The target is a bacterial HEAT repeat domain-containing protein, possibly a single domain of it. The site combines helices with a loop rich in acidic residues, setting carboxylates and exposed backbone beside hydrophobic side chains.

Target sequence: MKFKNAFAPTEDELREWAKDPDAEYPDEMSQDWDLILADFDMAPTLITLACEESPNRKFFISCLYILAGDCVRVGVRKAAIEKVENLFKLVPKDAPKDLQLWIKRSQILFEQPSSYEYQGWGYGDLAYNSDT

The binder is a nanobody, numbered sequentially along its chain, and starts as: QVQLVESGGGLVQAGGSLRLSCAASGFTVSDYGMHWYRQAPGKEREWVAAISWRRDEPHYADSVKGRFTISRDNAKNTVYLQMNSLKPEDTAVYYCNVLLKDYYLKKVFYWGQGTQVTVSS

In silico complex, binder last:
Amino acid sequence: MKFKNAFAPTEDELREWAKDPDAEYPDEMSQDWDLILADFDMAPTLITLACEESPNRKFFISCLYILAGDCVRVGVRKAAIEKVENLFKLVPKDAPKDLQLWIKRSQILFEQPSSYEYQGWGYGDLAYNSDT
Amino acid sequence: QVQLVESGGGLVQAGGSLRLSCAASGFTVSDYGMHWYRQAPGKEREWVAAISWRRDEPHYADSVKGRFTISRDNAKNTVYLQMNSLKPEDTAVYYCNVLLKDYYLKKVFYWGQGTQVTVSS
Repeated sequence: MKFKNAFAPTEDELREWAKDPDAEYPDEMSQDWDLILADFDMAPTLITLACEESPNRKFFISCLYILAGDCVRVGVRKAAIEKVENLFKLVPKDAPKDLQLWIKRSQILFEQPSSYEYQGWGYGDLAYNSDT
Repeated sequence: QVQLVESGGGLVQAGGSLRLSCAASGFTVSDYGMHWYRQAPGKEREWVAAISWRRDEPHYADSVKGRFTISRDNAKNTVYLQMNSLKPEDTAVYYCNVLLKDYYLKKVFYWGQGTQVTVSS
């Protein structure tokens, strides 16, 4: 699948991509596409798609972990923390449990930024770890 | 503040080799994905190679696979592009690039000044 602009894909493009379990990242994004999509302009779309059933829905949650982690990865960024906390209000109360866990884990991270660990937050691998 | 300084460009005959360097300051190269792009006269800037932040894993455009090698020296805060088997089509200004996030997590692209590579037939 080809994107019109892989730096700012549309929700419909991402929904189509999410349905293909063999889909690859755009070539110019390689390993960094989740880092690029982990921003506040994309976050409402990431939440919407994380709530939809698809083979690749966990990718959207991994972008949300990266976004929350970036608030503390290179210094604690209080303004960014507040923006992520406002994003929690967009998550439906009946959202999937793994997305609700993202909220809980992010709140713990913001209370204790020293708990940041590179694999889970910097790679977004916590999206694939539902233990708790 | 953030700077990227490319070097190592020059004039080389087809089939020759060059090694480009990108010296970074104001950030740590091991914390971010680092990229090489190139721009030939009258053409749009095109992506050439990347080295992943997370796995130190290289990726290449099809036009340069098997000929170019991207690498990183974290102690020198420097990224390299080894270019072998150069072709006249590789003639371009080569830029290194990084995507950073500012204090508000807004994406900011930083580019070097570029280094000219000219491959004569």

At the outset, the binder's CDR2 loop lies against target Q31, D34, L35 and Y123, while its CDR3 loop reaches target F7, I36 to F40, and D70 to A80. All structures and binding effects here are model predictions, and experiments might show otherwise. Each mutant is made from, and compared with, the best design so far, called the template.

## Mutant 1

With W to L at position 53 and D to G at position 102, the binder is predicted to engage the target less strongly than the template does. Binder W53 had rested against target L35, R73, Y118 and G122, and the backbone of D102 had hydrogen-bonded to target R77. The mutant cannot be placed reliably, so its contacts offer no explanation.

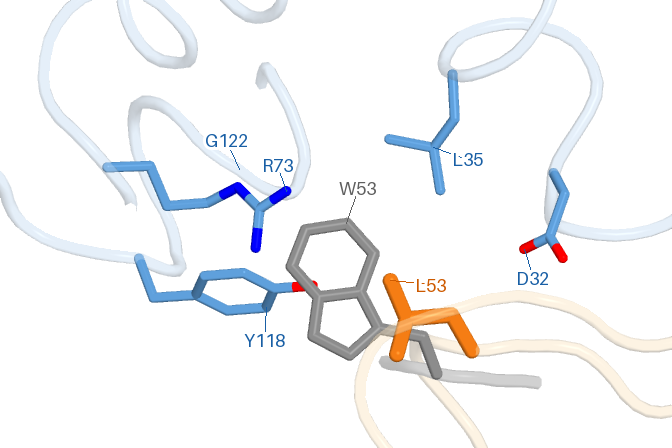
W to L at position 53 near target L35, R73 and Y118, with the old side chain gray, the new one orange and target residues blue. In every panel, a dashed line is a polar contact in that particular model; the text follows the consensus of the predictions, so the two can differ.

## Mutant 2

If the binder carries R to S at position 54, L to W at 105 and F to E at 109, it is expected to bind far less strongly. In the template, R54 forms a salt bridge with target D34, L105 nestles among target F40, C71 and A80, and F109 touches target F7. No dependable pose emerges. Lost charge, added bulk or lost aromatic contact could each be responsible.

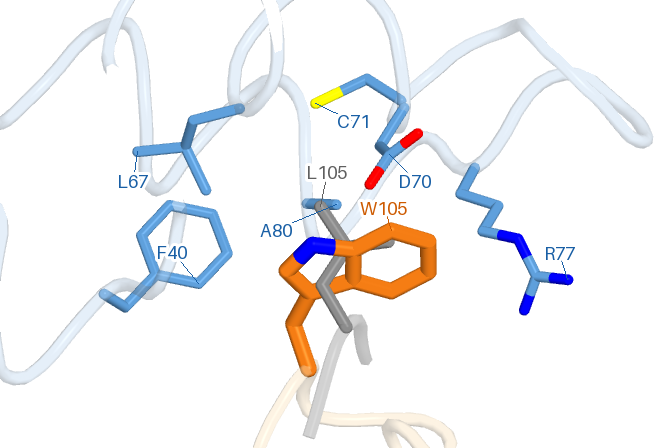
L to W at position 105, with target F40, L67, C71 and A80.

## Mutant 3

With D to S at position 31 and R to E at 54, computed binding is essentially unaffected, and the template stays. Binder residue 31 is peripheral in either form. E54 gives up the arginine's salt bridge to target D34 and hydrogen bonds to the Q31 and Y123 backbone, leaning instead on target Y118. The contacts do not explain why this costs so little.

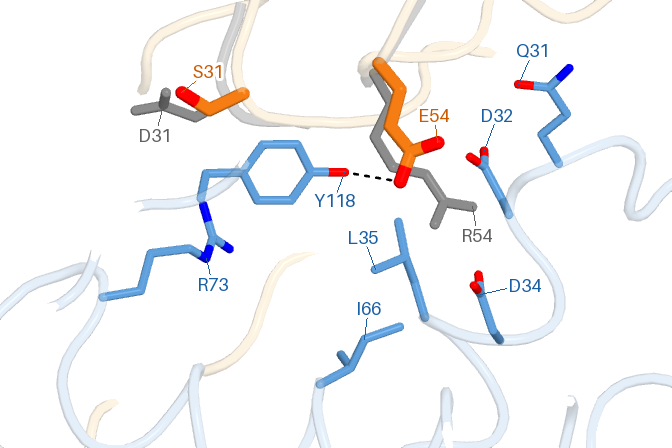
R to E at position 54 and D to S at 31, with target D34, R73 and Y118.

## Mutant 4

After H to Y at position 35 and R to Y at 54, predicted affinity is roughly maintained, and neither mutation is adopted. Binder Y35 preserves the hydrogen bond to target D32. Y54 lies against target L35, Y118 and Y123 and hydrogen-bonds to the G122 backbone, which may compensate for the lost salt bridge.

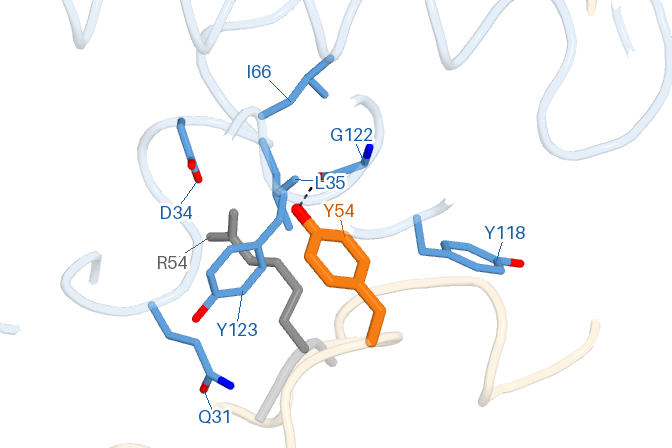
R to Y at position 54, with target L35, Y118, G122 and Y123.

## Mutant 5

The mutant with G to L at position 33, Y to L at 104 and L to Y at 105 is predicted to engage the target more strongly, and becomes the template. Where glycine offered no side chain, binder L33 now meets target D32, L35 and I36. L104 trades contact with target A79 for a brush with K83, and Y105 keeps target F40 and A80 but loses D70, C71 and R77. The added hydrophobic contact at 33 plausibly outweighs these losses, though it is not tested alone.

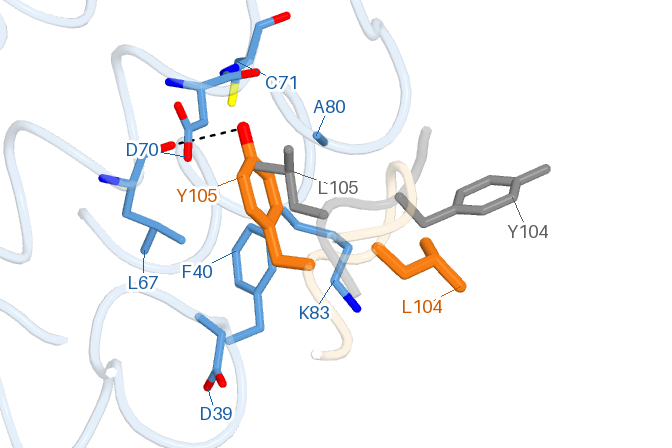
L to Y at position 105 and Y to L at 104, with target F40, A80 and K83.

## Mutant 6

Given R to E at position 54 and F to Y at 109, the binder is expected to bind far less strongly. In this template R54 forms salt bridges with target D32 and D34, whereas E54 only rests on target Y118. Binder Y109 still touches target F7. Charge reversal is a likely suspect, but mutant 3 tolerated it, so the altered template or the new hydroxyl at 109 may matter.

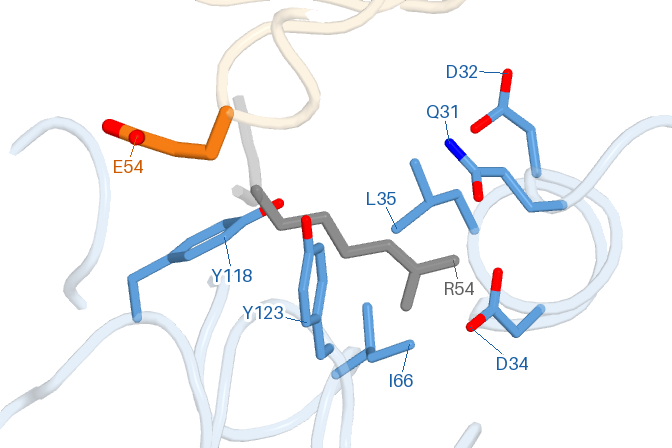
R to E at position 54, with target D32, D34 and Y118.

## Mutant 7

With L to Q at position 33 and R to S at 55, modelled binding suffers. Binder Q33 retains target D32 and L35 but loses I36, and residue 55 loses its backbone hydrogen bond to target Y118. A polar amide may suit the aliphatic I36 less well than leucine does.

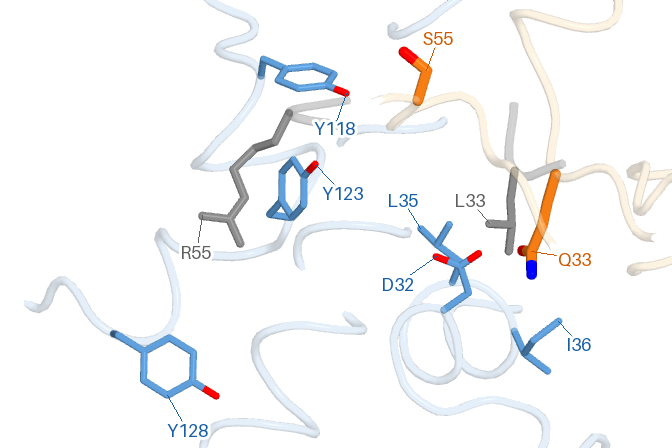
L to Q at position 33 and R to S at 55, with target L35, I36 and Y118.

## Mutant 8

After R to V at position 54, D to E at 102 and K to H at 107, predicted affinity falls sharply. Binder V54 touches target Y118, G122 and Y123 but cannot pair with D32 or D34. Residue 102 makes no lasting contact either way. H107, replacing a lysine that lay against target D39, gains hydrogen bonds to the L35, I36 and A38 backbone. These may not repay the loss of positive charge beside an acidic loop.

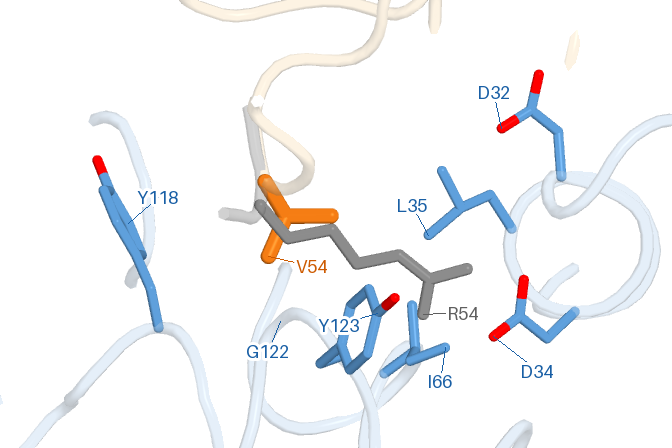
R to V at position 54, with target D32, D34, Y118 and Y123.

## Mutant 9

Carrying A to V at position 50 and F to S at 109, the binder is predicted to engage the target much less strongly. Residue 50 only grazes target S30 and D32, before and after. Serine abandons target F7, while binder W47 and L99 lose target S30 and I36, respectively. Removal of the aromatic ring is the more evident cause.

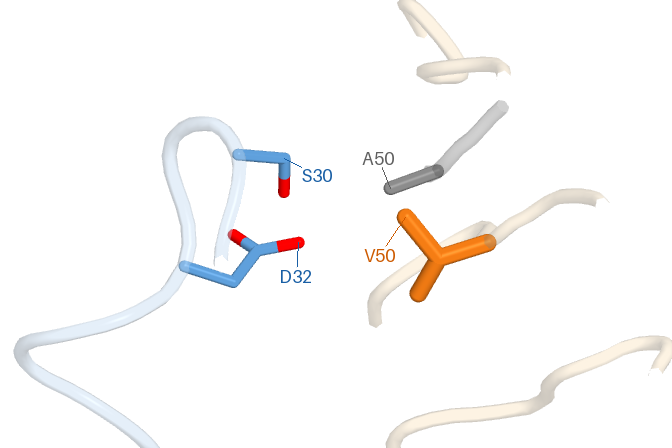
A to V at position 50, with target S30 and D32.

## Mutant 10

If the mutations are R to L at position 54 and R to Y at 55, the binder is expected to bind far less strongly. Both arginines had hydrogen-bonded to target Y118 through their backbone, and R54 had paired with target D32 and D34. The mutant's placement is uncertain, so a role for the lost charge remains conjecture.

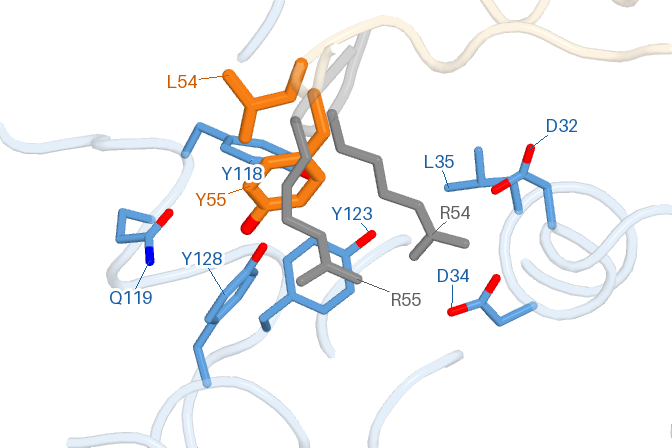
R to L at position 54 and R to Y at 55, laid onto the earlier design's pose, with target D32, D34 and Y118.

## Mutant 11

With R to G at position 55 and Y to E at 103, computed binding suffers badly. Binder G55 loses the backbone hydrogen bond to target Y118, while neither residue at 103 holds a contact. So small a change hardly explains the result, although a floppier loop or a more negative binder could contribute.

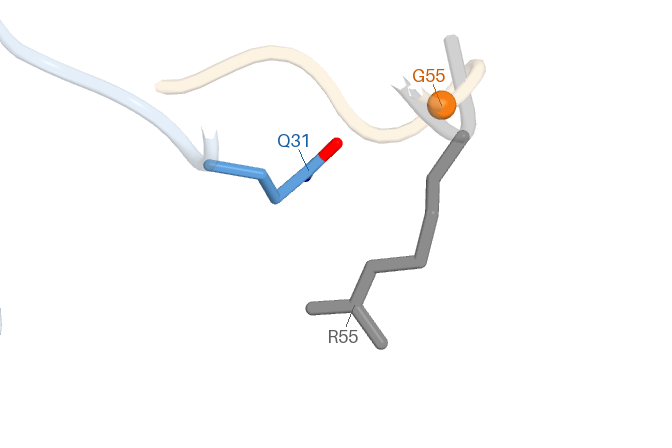
R to G at position 55 near target Q31, with the old binder laid onto the new pose.

## Mutant 12

After L to V at position 99 and Y to L at 105, predicted affinity rises greatly, making this the template. Binder V99 lets go of target I36. The restored L105 settles among target L67, D70, C71, R77 and A80 and forms a backbone-to-backbone hydrogen bond with F40, while binder L104 gains target A79. Leucine seems to fit this pocket better than an aromatic ring, suggesting that mutant 5 advanced despite its tyrosine.

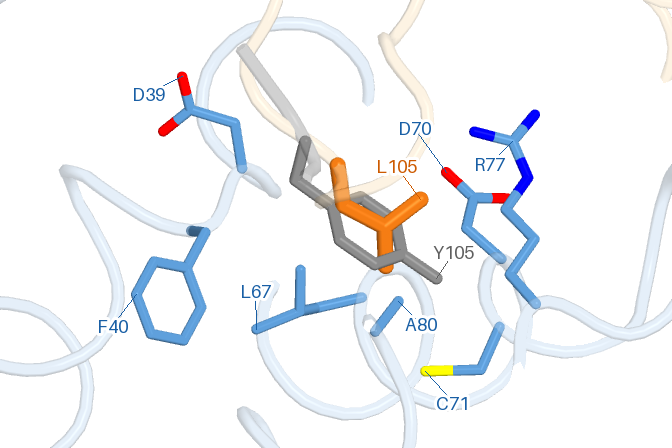
Y to L at position 105, with target F40, L67, C71, R77 and A80.

## Mutant 13

The mutant with S to A at position 52, L to I at 100 and Y to E at 103 is predicted to engage the target far less strongly. Binder residue 52 remains marginal and 100 stays out of contact. E103 loses the tyrosine's contact with target A79, and binder K101 and D102 lose their backbone hydrogen bonds to target R77. The glutamate may unsettle this stretch of CDR3.

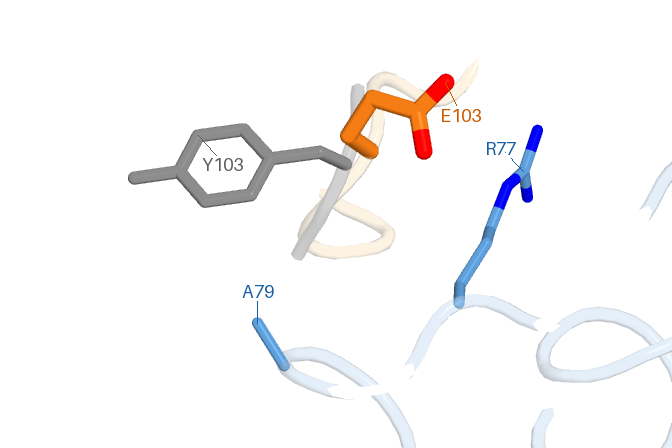
Y to E at position 103, with target R77 and A79.

## Mutant 14

If S52, W53 and H59 of the binder each change to A, it is expected to bind more strongly, and this mutant becomes the template. A52 makes only glancing contact. A53 gives up the tryptophan's hold on target L35, R73 and Y118 but hydrogen-bonds to D32 through its backbone. A59 exchanges a hydrogen bond with target Q31 for contact with S30. Binder L33 newly reaches target M29, and binder H35 reaches target F7 and E28. Smaller side chains apparently let the binder reseat against the loop.

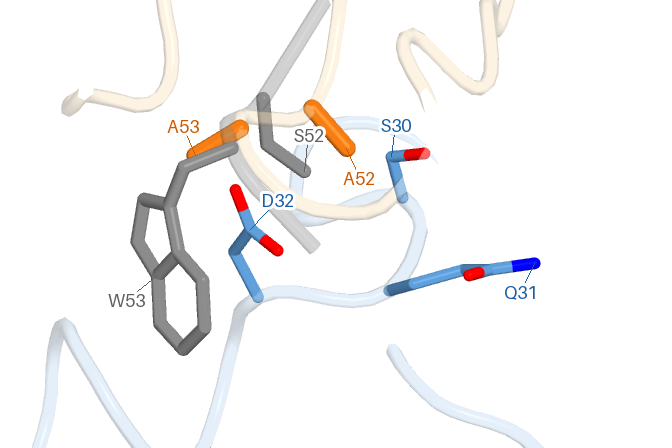
W to A at position 53 and S to A at 52, with target S30, Q31 and D32 and the old binder laid onto the new pose.

## Mutant 15

With A to N at position 53, L to E at 104 and K to Y at 107, modelled binding suffers greatly. Binder N53 keeps the backbone bond to target D32. E104 exchanges contact with target A79 for a salt bridge to K83. Y107 lies against target L35 and I36 but forfeits the lysine's salt bridge to D39 and hydrogen bonds to the F7 and I36 backbone. The new ion pair, perhaps exposed to solvent, seems a poor substitute.

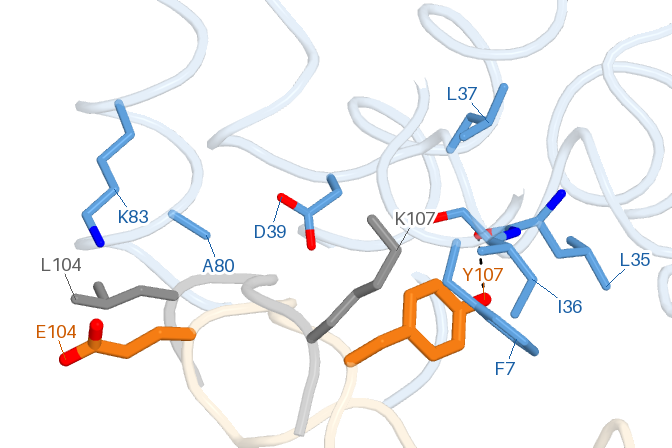
K to Y at position 107 and L to E at 104, with target I36, D39 and K83.

## Mutant 16

After L to G at position 33, A to S at 52 and L to Y at 104, all reversions, predicted affinity drops steeply. Binder G33 loses target M29 and I36, S52 remains marginal, and Y104 only skims target F40 and A79, where leucine had rested on A79 and K83. Binder L105 also loses its backbone bond to target F40. This supports the value of the leucines without separating their roles.

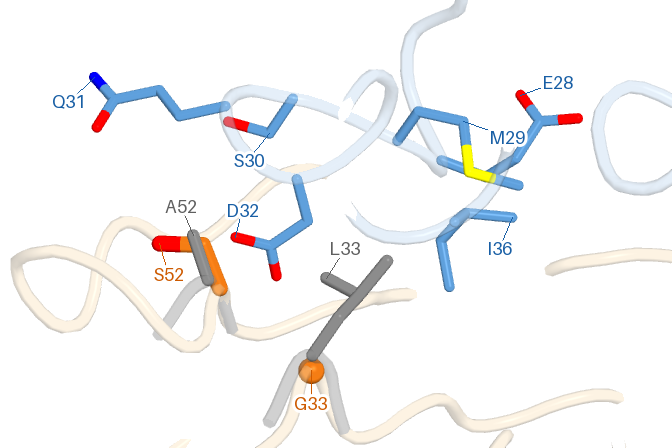
L to G at position 33 and A to S at 52, with target M29, D32 and I36.

## What the target wants

Mutant 14 is the best design overall, predicted to bind far more strongly than the start. It carries leucine at positions 33 and 104, alanine at 52, 53 and 59, and valine at 99.

Final sequence: QVQLVESGGGLVQAGGSLRLSCAASGFTVSDYLMHWYRQAPGKEREWVAAIAARRDEPAYADSVKGRFTISRDNAKNTVYLQMNSLKPEDTAVYYCNVVLKDYLLKKVFYWGQGTQVTVSS

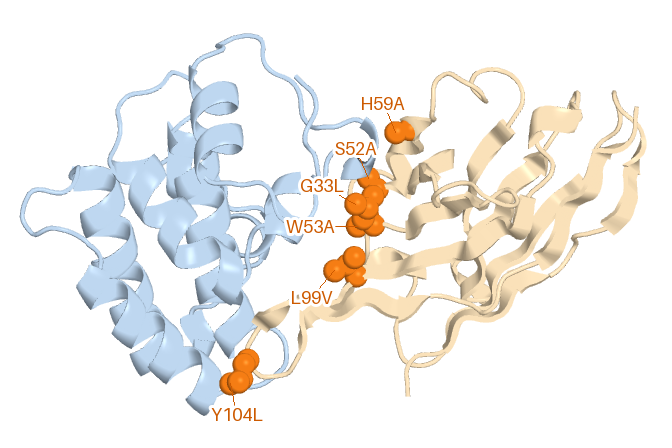
The final complex, with the target pale blue, the binder pale orange and side chains that differ from the start as orange spheres.

The predictions favor aliphatic side chains on the hydrophobic patches: binder L33 against target M29 and I36, L104 against A79, and L105 in the pocket by L67, C71 and A80. They also favor phenylalanine at 109 beside target F7, and alanines at 52, 53 and 59, taken together, facing target S30 to D32.

Positive charges complement the target's acids. Binder R54 pairs with target D34 and K107 with D39, while the untested K101 and K106 pair with D70 and D41. Arginine at 54 is replaceable in the starting design, but later mutants lacking it all fare much worse.

The predictions disfavor aromatic bulk at 105, glycine or glutamine at 33, loss of R55 or K107, and new glutamates in CDR3. Since every mutant combines mutations, each preference for a single position is an inference.